The target was a STAS domain-containing protein from Leptospira.

Target sequence: MEISKEDYSVETEKNRGRIKISGTLRLLNVDEYDPIISAIETVLDNSGRGKAVIDIKNLDFLNSAGIASLSRFVAVYDKKNFRNVEIKGNKNRYWQIAFLENVKKLRSEIQTSLE

Starting minibinder sequence: SFDSPAGQKKFSEAAEVWTKAMNDPSIPESKRKKINSAMIDALVRVADGEDAEEAFSDFIKEAKEILS

Predicted structure:
Amino acid sequence: MEISKEDYSVETEKNRGRIKISGTLRLLNVDEYDPIISAIETVLDNSGRGKAVIDIKNLDFLNSAGIASLSRFVAVYDKKNFRNVEIKGNKNRYWQIAFLENVKKLRSEIQTSLE
Amino acid sequence: SFDSPAGQKKFSEAAEVWTKAMNDPSIPESKRKKINSAMIDALVRVADGEDAEEAFSDFIKEAKEILS
């Protein structure tokens, strides 16, 4: 468990290239998302040529600061190869459907799936 | 462009408009799709090197018109 709070958690699987973000994320501003972004970066950097999975299926809510932080990461992190990255979303949460469409347009090499 | 203070501030404003719309069940799905398409267009413009403040200002204006 990388981060465990009352309302949300960030879990990484050592040596498996997976990060799971769960719960309700309503952090006050973009800067407070930096530890979560750093956890994602670490998983992507450590996966090497292997597959990396960002699992948000149990992320019930992400506020606008979180949307902005994650979208900027996807858009600006252009020095990294997203070629072997998958983001797994929840088809029952419309904001995730819309968000993954945005991600795919920003970085067509990122794989997306809805379950 | 995302890295400029003006661009980051405008993007934060755009993200707030987008997030409220995507999570508001009273907004018809057709309007939510139009708002998301407008955001995608703005993100693509910025990725292509256009000024972020201008791209996201255009998104905010279009989203408000869709919701009016």
């Amino acid at each position: 468990m990388e981060i465990s709070k009352e309302d949300y958690s960030v879990e990484t699987e050592k040596n498996r290239g997976r990060i799971k973000i769960s719960g309700t994320l309503r952090l006050l501003n973009v800067d407070e998302y930096d530890p979560i972004i750093s956890a994602i970066e670490t998983v992507l950097d450590n996966s090497g040529r292997g597959k990396a999975v960002i699992d948000i299926k149990n992320l019930d809510f992400l506020n606008s600061a979180g949307i902005a932080s994650l979208s900027r990461f996807v858009a600006v992190y252009d020095k990294k190869n997203f070629r072997n990255v998958e983001i797994k979303g929840n088809k029952n949460r419309y904001w995730q459907i819309a968000f993954l469409e945005n991600v795919k347009k920003l970085r067509s090499e990122i794989q997306t799936s809805l379950e | 462009s995302f890295d400029s203070p003006a661009g980051q501030k405008k993007f934060s404003e755009a993200a707030e408009v987008w997030t409220k719309a995507m999570n508001d069940p009273s907004i018809p799905e057709s309007k939510r799709k139009k708002i998301n398409s407008a955001m995608i267009d703005a993100l693509v413009r910025v990725a292509d090197g256009e000024d972020a403040e201008e791209a996201f200002s255009d998104f905010i204006k279009e989203a408000k018109e869709i919701l009016s």

All structures and effects on binding were computed rather than measured, and may be mistaken.

The first candidate made the substitution Asn36→Ser in helix 2 of the starting design, which served as the template. Asn36 lay against target Ala98 and hydrogen-bonded to its backbone, as well as to target Glu101 and Asn102. Predicted affinity decreased relative to the template. Serine only grazed Ala98 and Glu101, probably being too short to supply those hydrogen bonds, and a new contact between binder Glu16 and target Ser64 did not compensate.

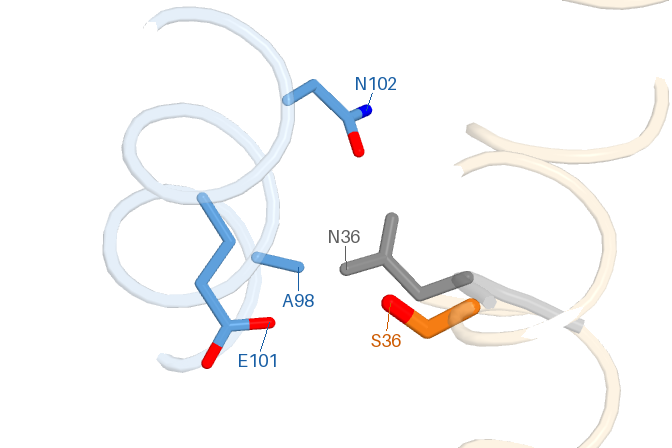
Asn36→Ser, with the old side chain in gray, the new one in orange, and target Ala98, Glu101 and Asn102 in blue. Here and below, any dashes link polar atoms that lie close in one sampled model; only those that persist from model to model count as bonds in the text.

Val44→Trp enlarged a helix 2 residue that just reached target Lys105. With the template as the baseline, it lowered predicted affinity. Tryptophan settled against Lys105, but binder Ile40 lost its contact with target Asn102, suggesting that the large ring was accommodated at the expense of neighboring packing.

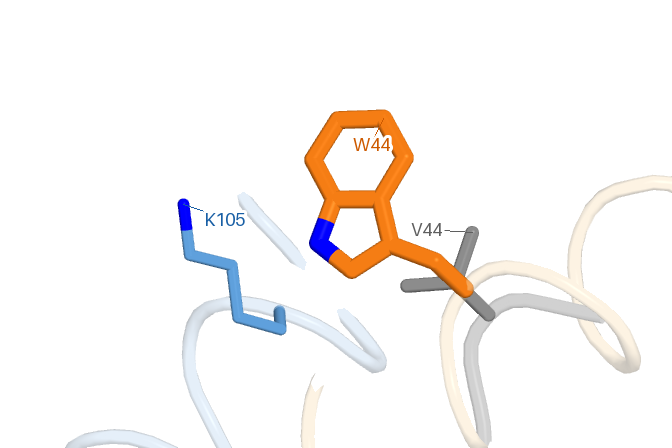
Val44→Trp beside target Lys105.

Asn36→Leu replaced the amide that bonded to target Ala98, Glu101 and Asn102 with a hydrocarbon of similar size. Modelled engagement of the target waned sharply, and the binder could not be placed reliably. Leucine's side chain cannot form hydrogen bonds, so filling the space was apparently not enough.

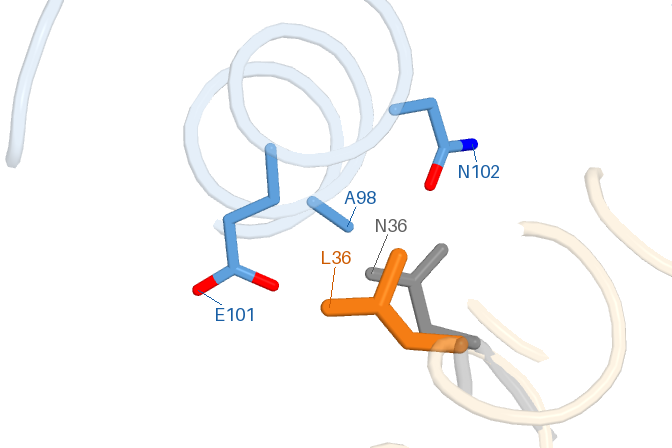
Asn36→Leu laid onto the template's pose, with target Ala98, Glu101 and Asn102.

In helix 1, Met22→Phe changed a residue nestled among target Tyr94, Trp95 and Ala98. Predicted affinity was severely compromised, and no dependable binding arrangement emerged. A flexible methionine can bend around aromatic neighbors, whereas the rigid phenyl ring may not have fitted between them.

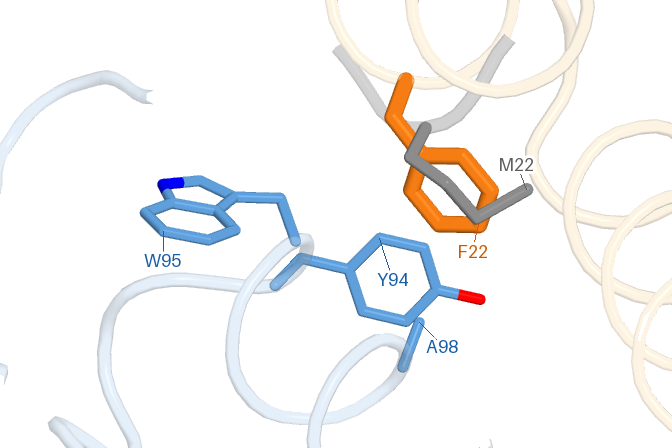
Met22→Phe among target Tyr94, Trp95 and Ala98.

The next candidate carried Trp18→Met, at a helix 1 position resting on target Ile67, Ala98 and Phe99. Computed affinity fell far below the template's, leaving the binder's position uncertain. Although methionine is hydrophobic, it probably could not cover this patch as the broad, flat indole had.

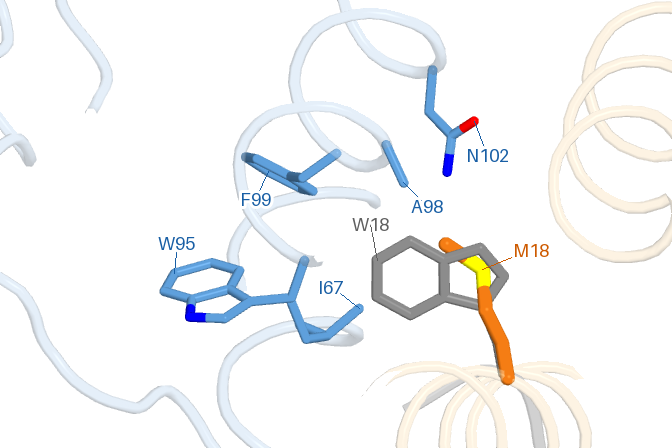
Trp18→Met laid onto the template's pose, with target Ile67, Trp95, Ala98, Phe99 and Asn102.

Met22→Ser put a small polar residue where methionine met target Tyr94, Trp95 and Ala98. It greatly lowered predicted affinity from the template's level and gave no trustworthy model of the complex. Serine presumably left the hydrophobic space empty. Together with the phenylalanine result, this suggested a need for both nonpolar bulk and a suitable shape.

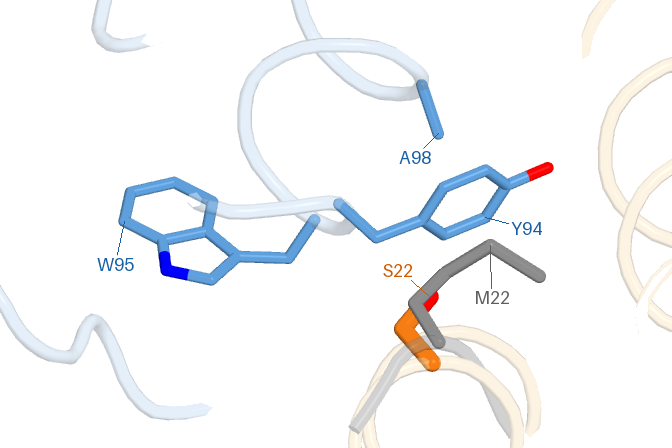
Met22→Ser laid onto the template's pose, with target Tyr94, Trp95 and Ala98.

Asn36→Ile introduced a branched, nonpolar side chain at the binder's hydrogen-bonding link to target Ala98, Glu101 and Asn102. Predicted engagement waned steeply, with no well-defined placement on the target. As with leucine, the likely cost was leaving the target's polar groups without a partner.

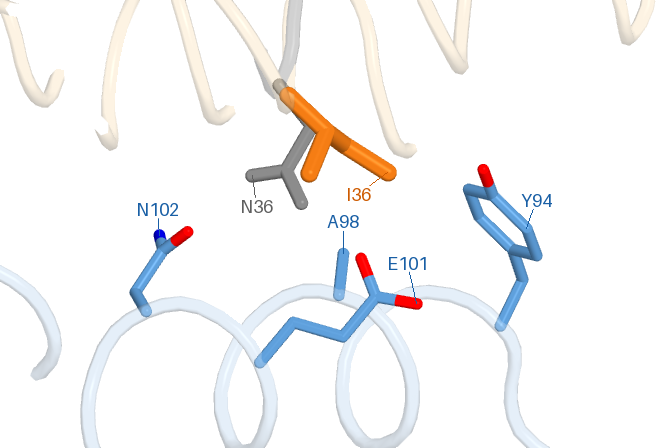
Asn36→Ile laid onto the template's pose, with target Tyr94, Ala98, Glu101 and Asn102.

Ser12→Leu altered a helix 1 residue that only brushed target Val30. Predicted affinity was greatly improved. Leucine made light contact with target Val30, Ser64, Ala65 and Ala68, while binder Ala15 and Glu16 both came to rest against Ser64. The longer nonpolar side chain may have filled a gap above these small target residues and seated the helix better. This candidate became the template.

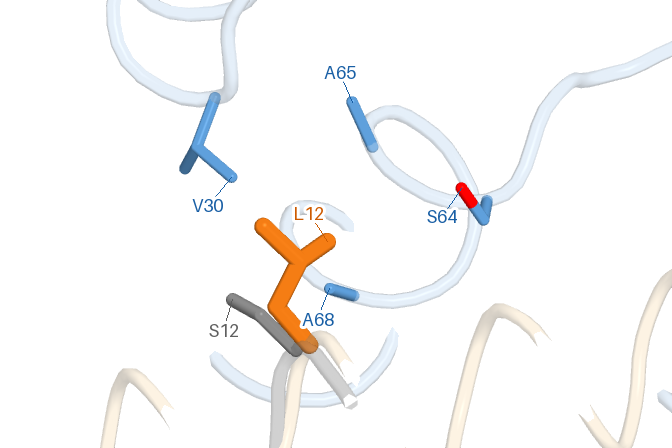
Ser12→Leu near target Val30, Ser64, Ala65 and Ala68.

On the Leu12 template, Asn36→Thr offered a different polar group in place of the amide bonded to target Ala98, Glu101 and Asn102. Computed affinity decreased greatly, and the binding geometry was unresolved. Polarity alone seemed insufficient, since threonine's hydroxyl lacks the reach of an amide and its separate donor and acceptor atoms.

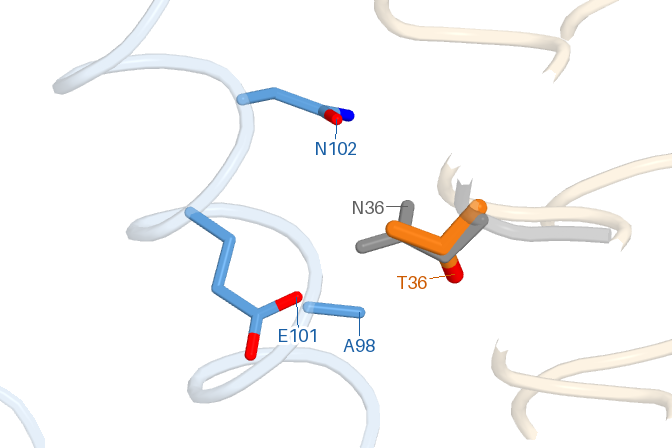
Asn36→Thr facing target Ala98, Glu101 and Asn102.

Glu29→His changed a helix 2 residue at the fringe of target Tyr94. It kept predicted affinity at about the template's level. Histidine made fuller contact with the tyrosine, but this peripheral pairing apparently added little, and the substitution was not carried forward.

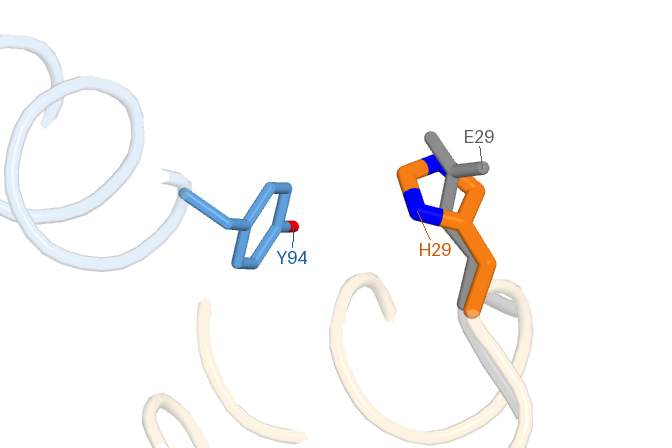
Glu29→His beside target Tyr94.

Asn36→Phe set an aromatic ring where asparagine had bridged target Ala98, Glu101 and Asn102. Modelled engagement dropped drastically, and no convincing complex was obtained. The ring could not replace the hydrogen bonds, and its bulk may also have crowded the target helix.

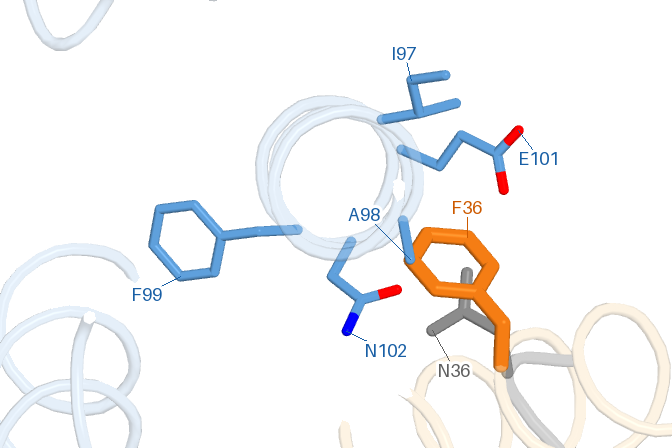
Asn36→Phe laid onto the template's pose, with target Ile97, Ala98, Phe99, Glu101 and Asn102.

Asn23→Val replaced a helix 1 residue that leaned on target Phe61 and Trp95. Predicted affinity was heavily compromised. Valine met the same aromatic residues, so the contacts did not explain the loss, but aromatic neighbors were evidently no guarantee that a more hydrophobic residue would help.

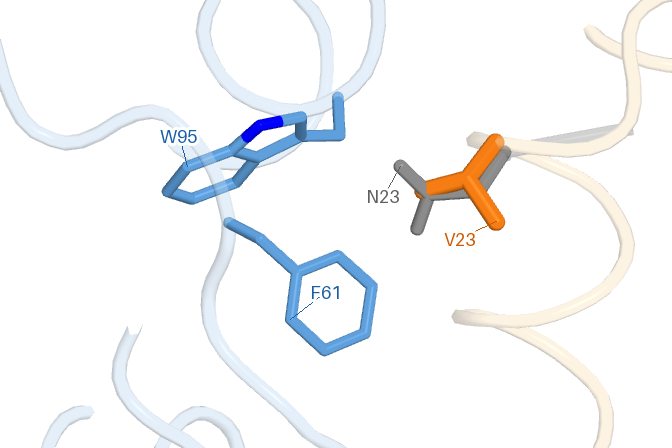
Asn23→Val next to target Phe61 and Trp95.

Leu43→Ile moved the branch point of a helix 2 side chain lying against target Asn102 and Leu106. Expected affinity decreased greatly relative to the template. Isoleucine kept both partners, and binder Phe2 gained contact with Leu106. However, binder Ala15 parted from target Ser64, and binder Asn36 lost its hydrogen bond to the backbone of target Ala98. Branching nearer the main chain may have shifted how both helices sat.

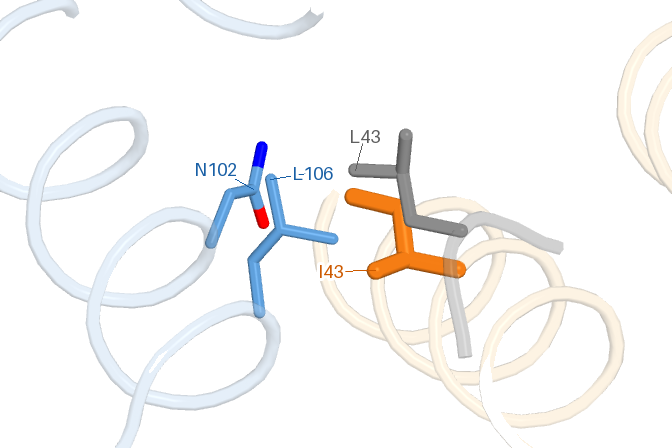
Leu43→Ile with target Asn102 and Leu106.

Phe2→Leu removed the ring from a residue in the binder's N-terminal loop that covered target Arg72 and Ala75. Against the template, it lowered predicted affinity. Leucine retained only a glancing contact with Arg72, probably because it lacked the reach and flat face to span both residues.

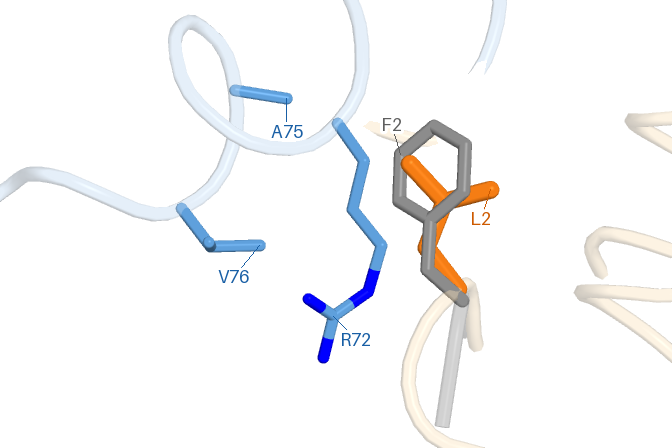
Phe2→Leu near target Arg72, Ala75 and Val76.

Asn36→Ala left just a methyl group in place of the side chain bonded to target Ala98, Glu101 and Asn102. Predicted engagement waned severely. Alanine merely skimmed target Tyr94, Ala98 and Asn102. Binder Asp3 also lost its salt bridge to target Arg72, and binder Arg32 its packing with Tyr94. Since alanine is too small to crowd the site, the missing hydrogen bonds were the likeliest cause.

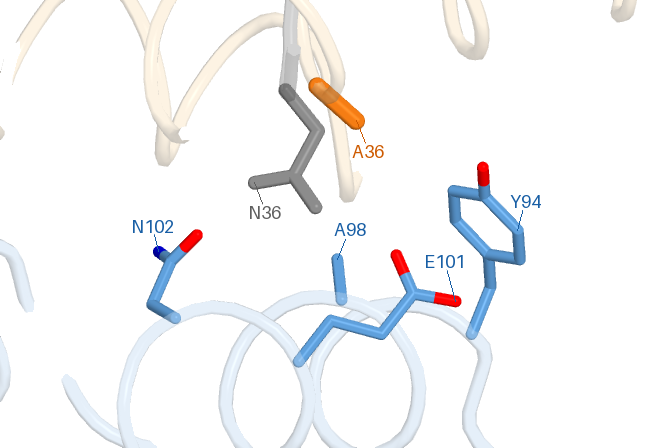
Asn36→Ala facing target Tyr94, Ala98, Glu101 and Asn102.

Arg32→Val shortened and neutralized a helix 2 residue that lay along target Tyr94. Computed affinity was badly compromised. Valine still met Tyr94, so the contacts offered no clear explanation, although arginine's long chain or positive charge may have suited the aromatic ring better.

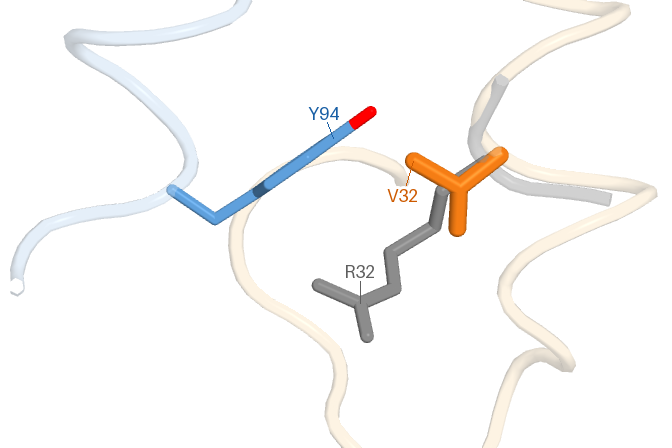
Arg32→Val beside target Tyr94.

Phe11→Leu trimmed a helix 1 residue that sat against target Ala68 and Ser71. Predicted affinity increased relative to the template. Leucine kept only the Ala68 contact, but binder Leu12 now pressed against target Ala65, and binder Ala15 against target Ile67. The smaller side chain plausibly let its neighbors settle closer. This candidate became the template, carrying both Leu11 and Leu12.

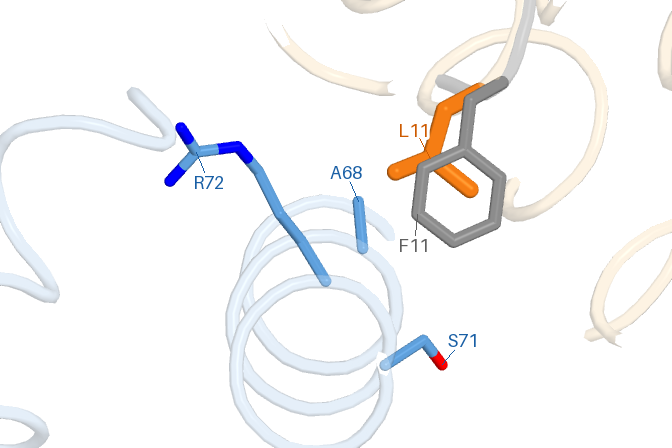
Phe11→Leu with target Ala68, Ser71 and Arg72.

Met39→Trp added bulk at a helix 2 position in faint contact with target Asn102. It left predicted affinity near the template's baseline. Tryptophan lightly reached target Ile67, Ser71 and Asn102, and binder Leu43 gained contact with Ser71. These additions were perhaps too loose to give a net benefit, and Met39 was retained.

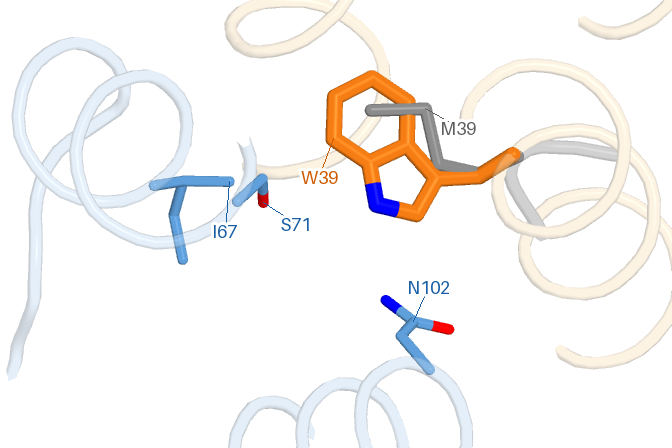
Met39→Trp near target Ile67, Ser71 and Asn102.

The best design of the series was Phe11→Leu + Ser12→Leu, which ranked far above the start in predicted binding and had a confidently modelled interface.

Final sequence: SFDSPAGQKKLLEAAEVWTKAMNDPSIPESKRKKINSAMIDALVRVADGEDAEEAFSDFIKEAKEILS

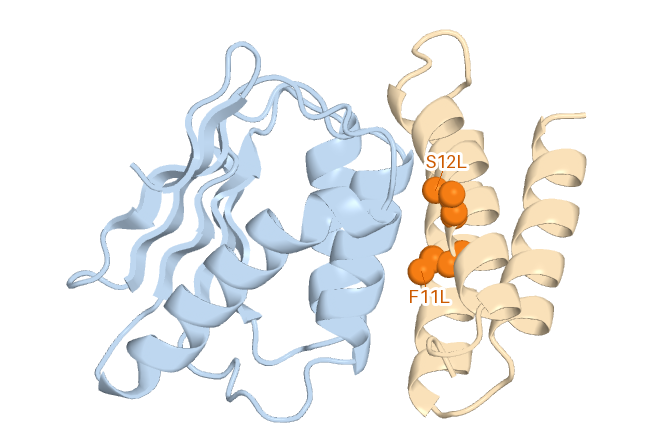
The final complex, with the target in pale blue, the binder in pale orange, and the side chains of Phe11→Leu + Ser12→Leu as orange spheres.

Overall, the predictions favored a binder that combined closely fitted hydrophobic packing with a precise polar anchor. That anchor was Asn36, whose amide bonded to the backbone of target Ala98 and to target Glu101 and Asn102; none of the small, hydroxyl-bearing, aliphatic or aromatic replacements matched it. Beside it, the preferred residues were a broad aromatic Trp18 over target Ile67, Ala98 and Phe99, and a flexible Met22 against target Tyr94 and Trp95. Opposite the small target residues Ser64, Ala65 and Ala68, medium-sized leucines did best at binder positions 11 and 12, with Ala15 close alongside.

Around that core, the predictions favored keeping the binder's aromatic Phe2 over target Arg72 and Ala75, its polar Asn23 by target Phe61 and Trp95, its long, charged Arg32 on target Tyr94, and its Leu43 against target Asn102 and Leu106. Binder Asp3, Glu16, Thr19 and Ile40 also lay in the final interface but, like Ala15, were never varied. The changes to avoid were replacing Asn36, shrinking Trp18 or Phe2, making position 22 rigid or small and polar, and putting β-branched side chains at positions 23, 32 or 43. Adding rings at binder positions 29, 39 or 44 made more contact without improving predicted affinity, and at position 44 reduced it.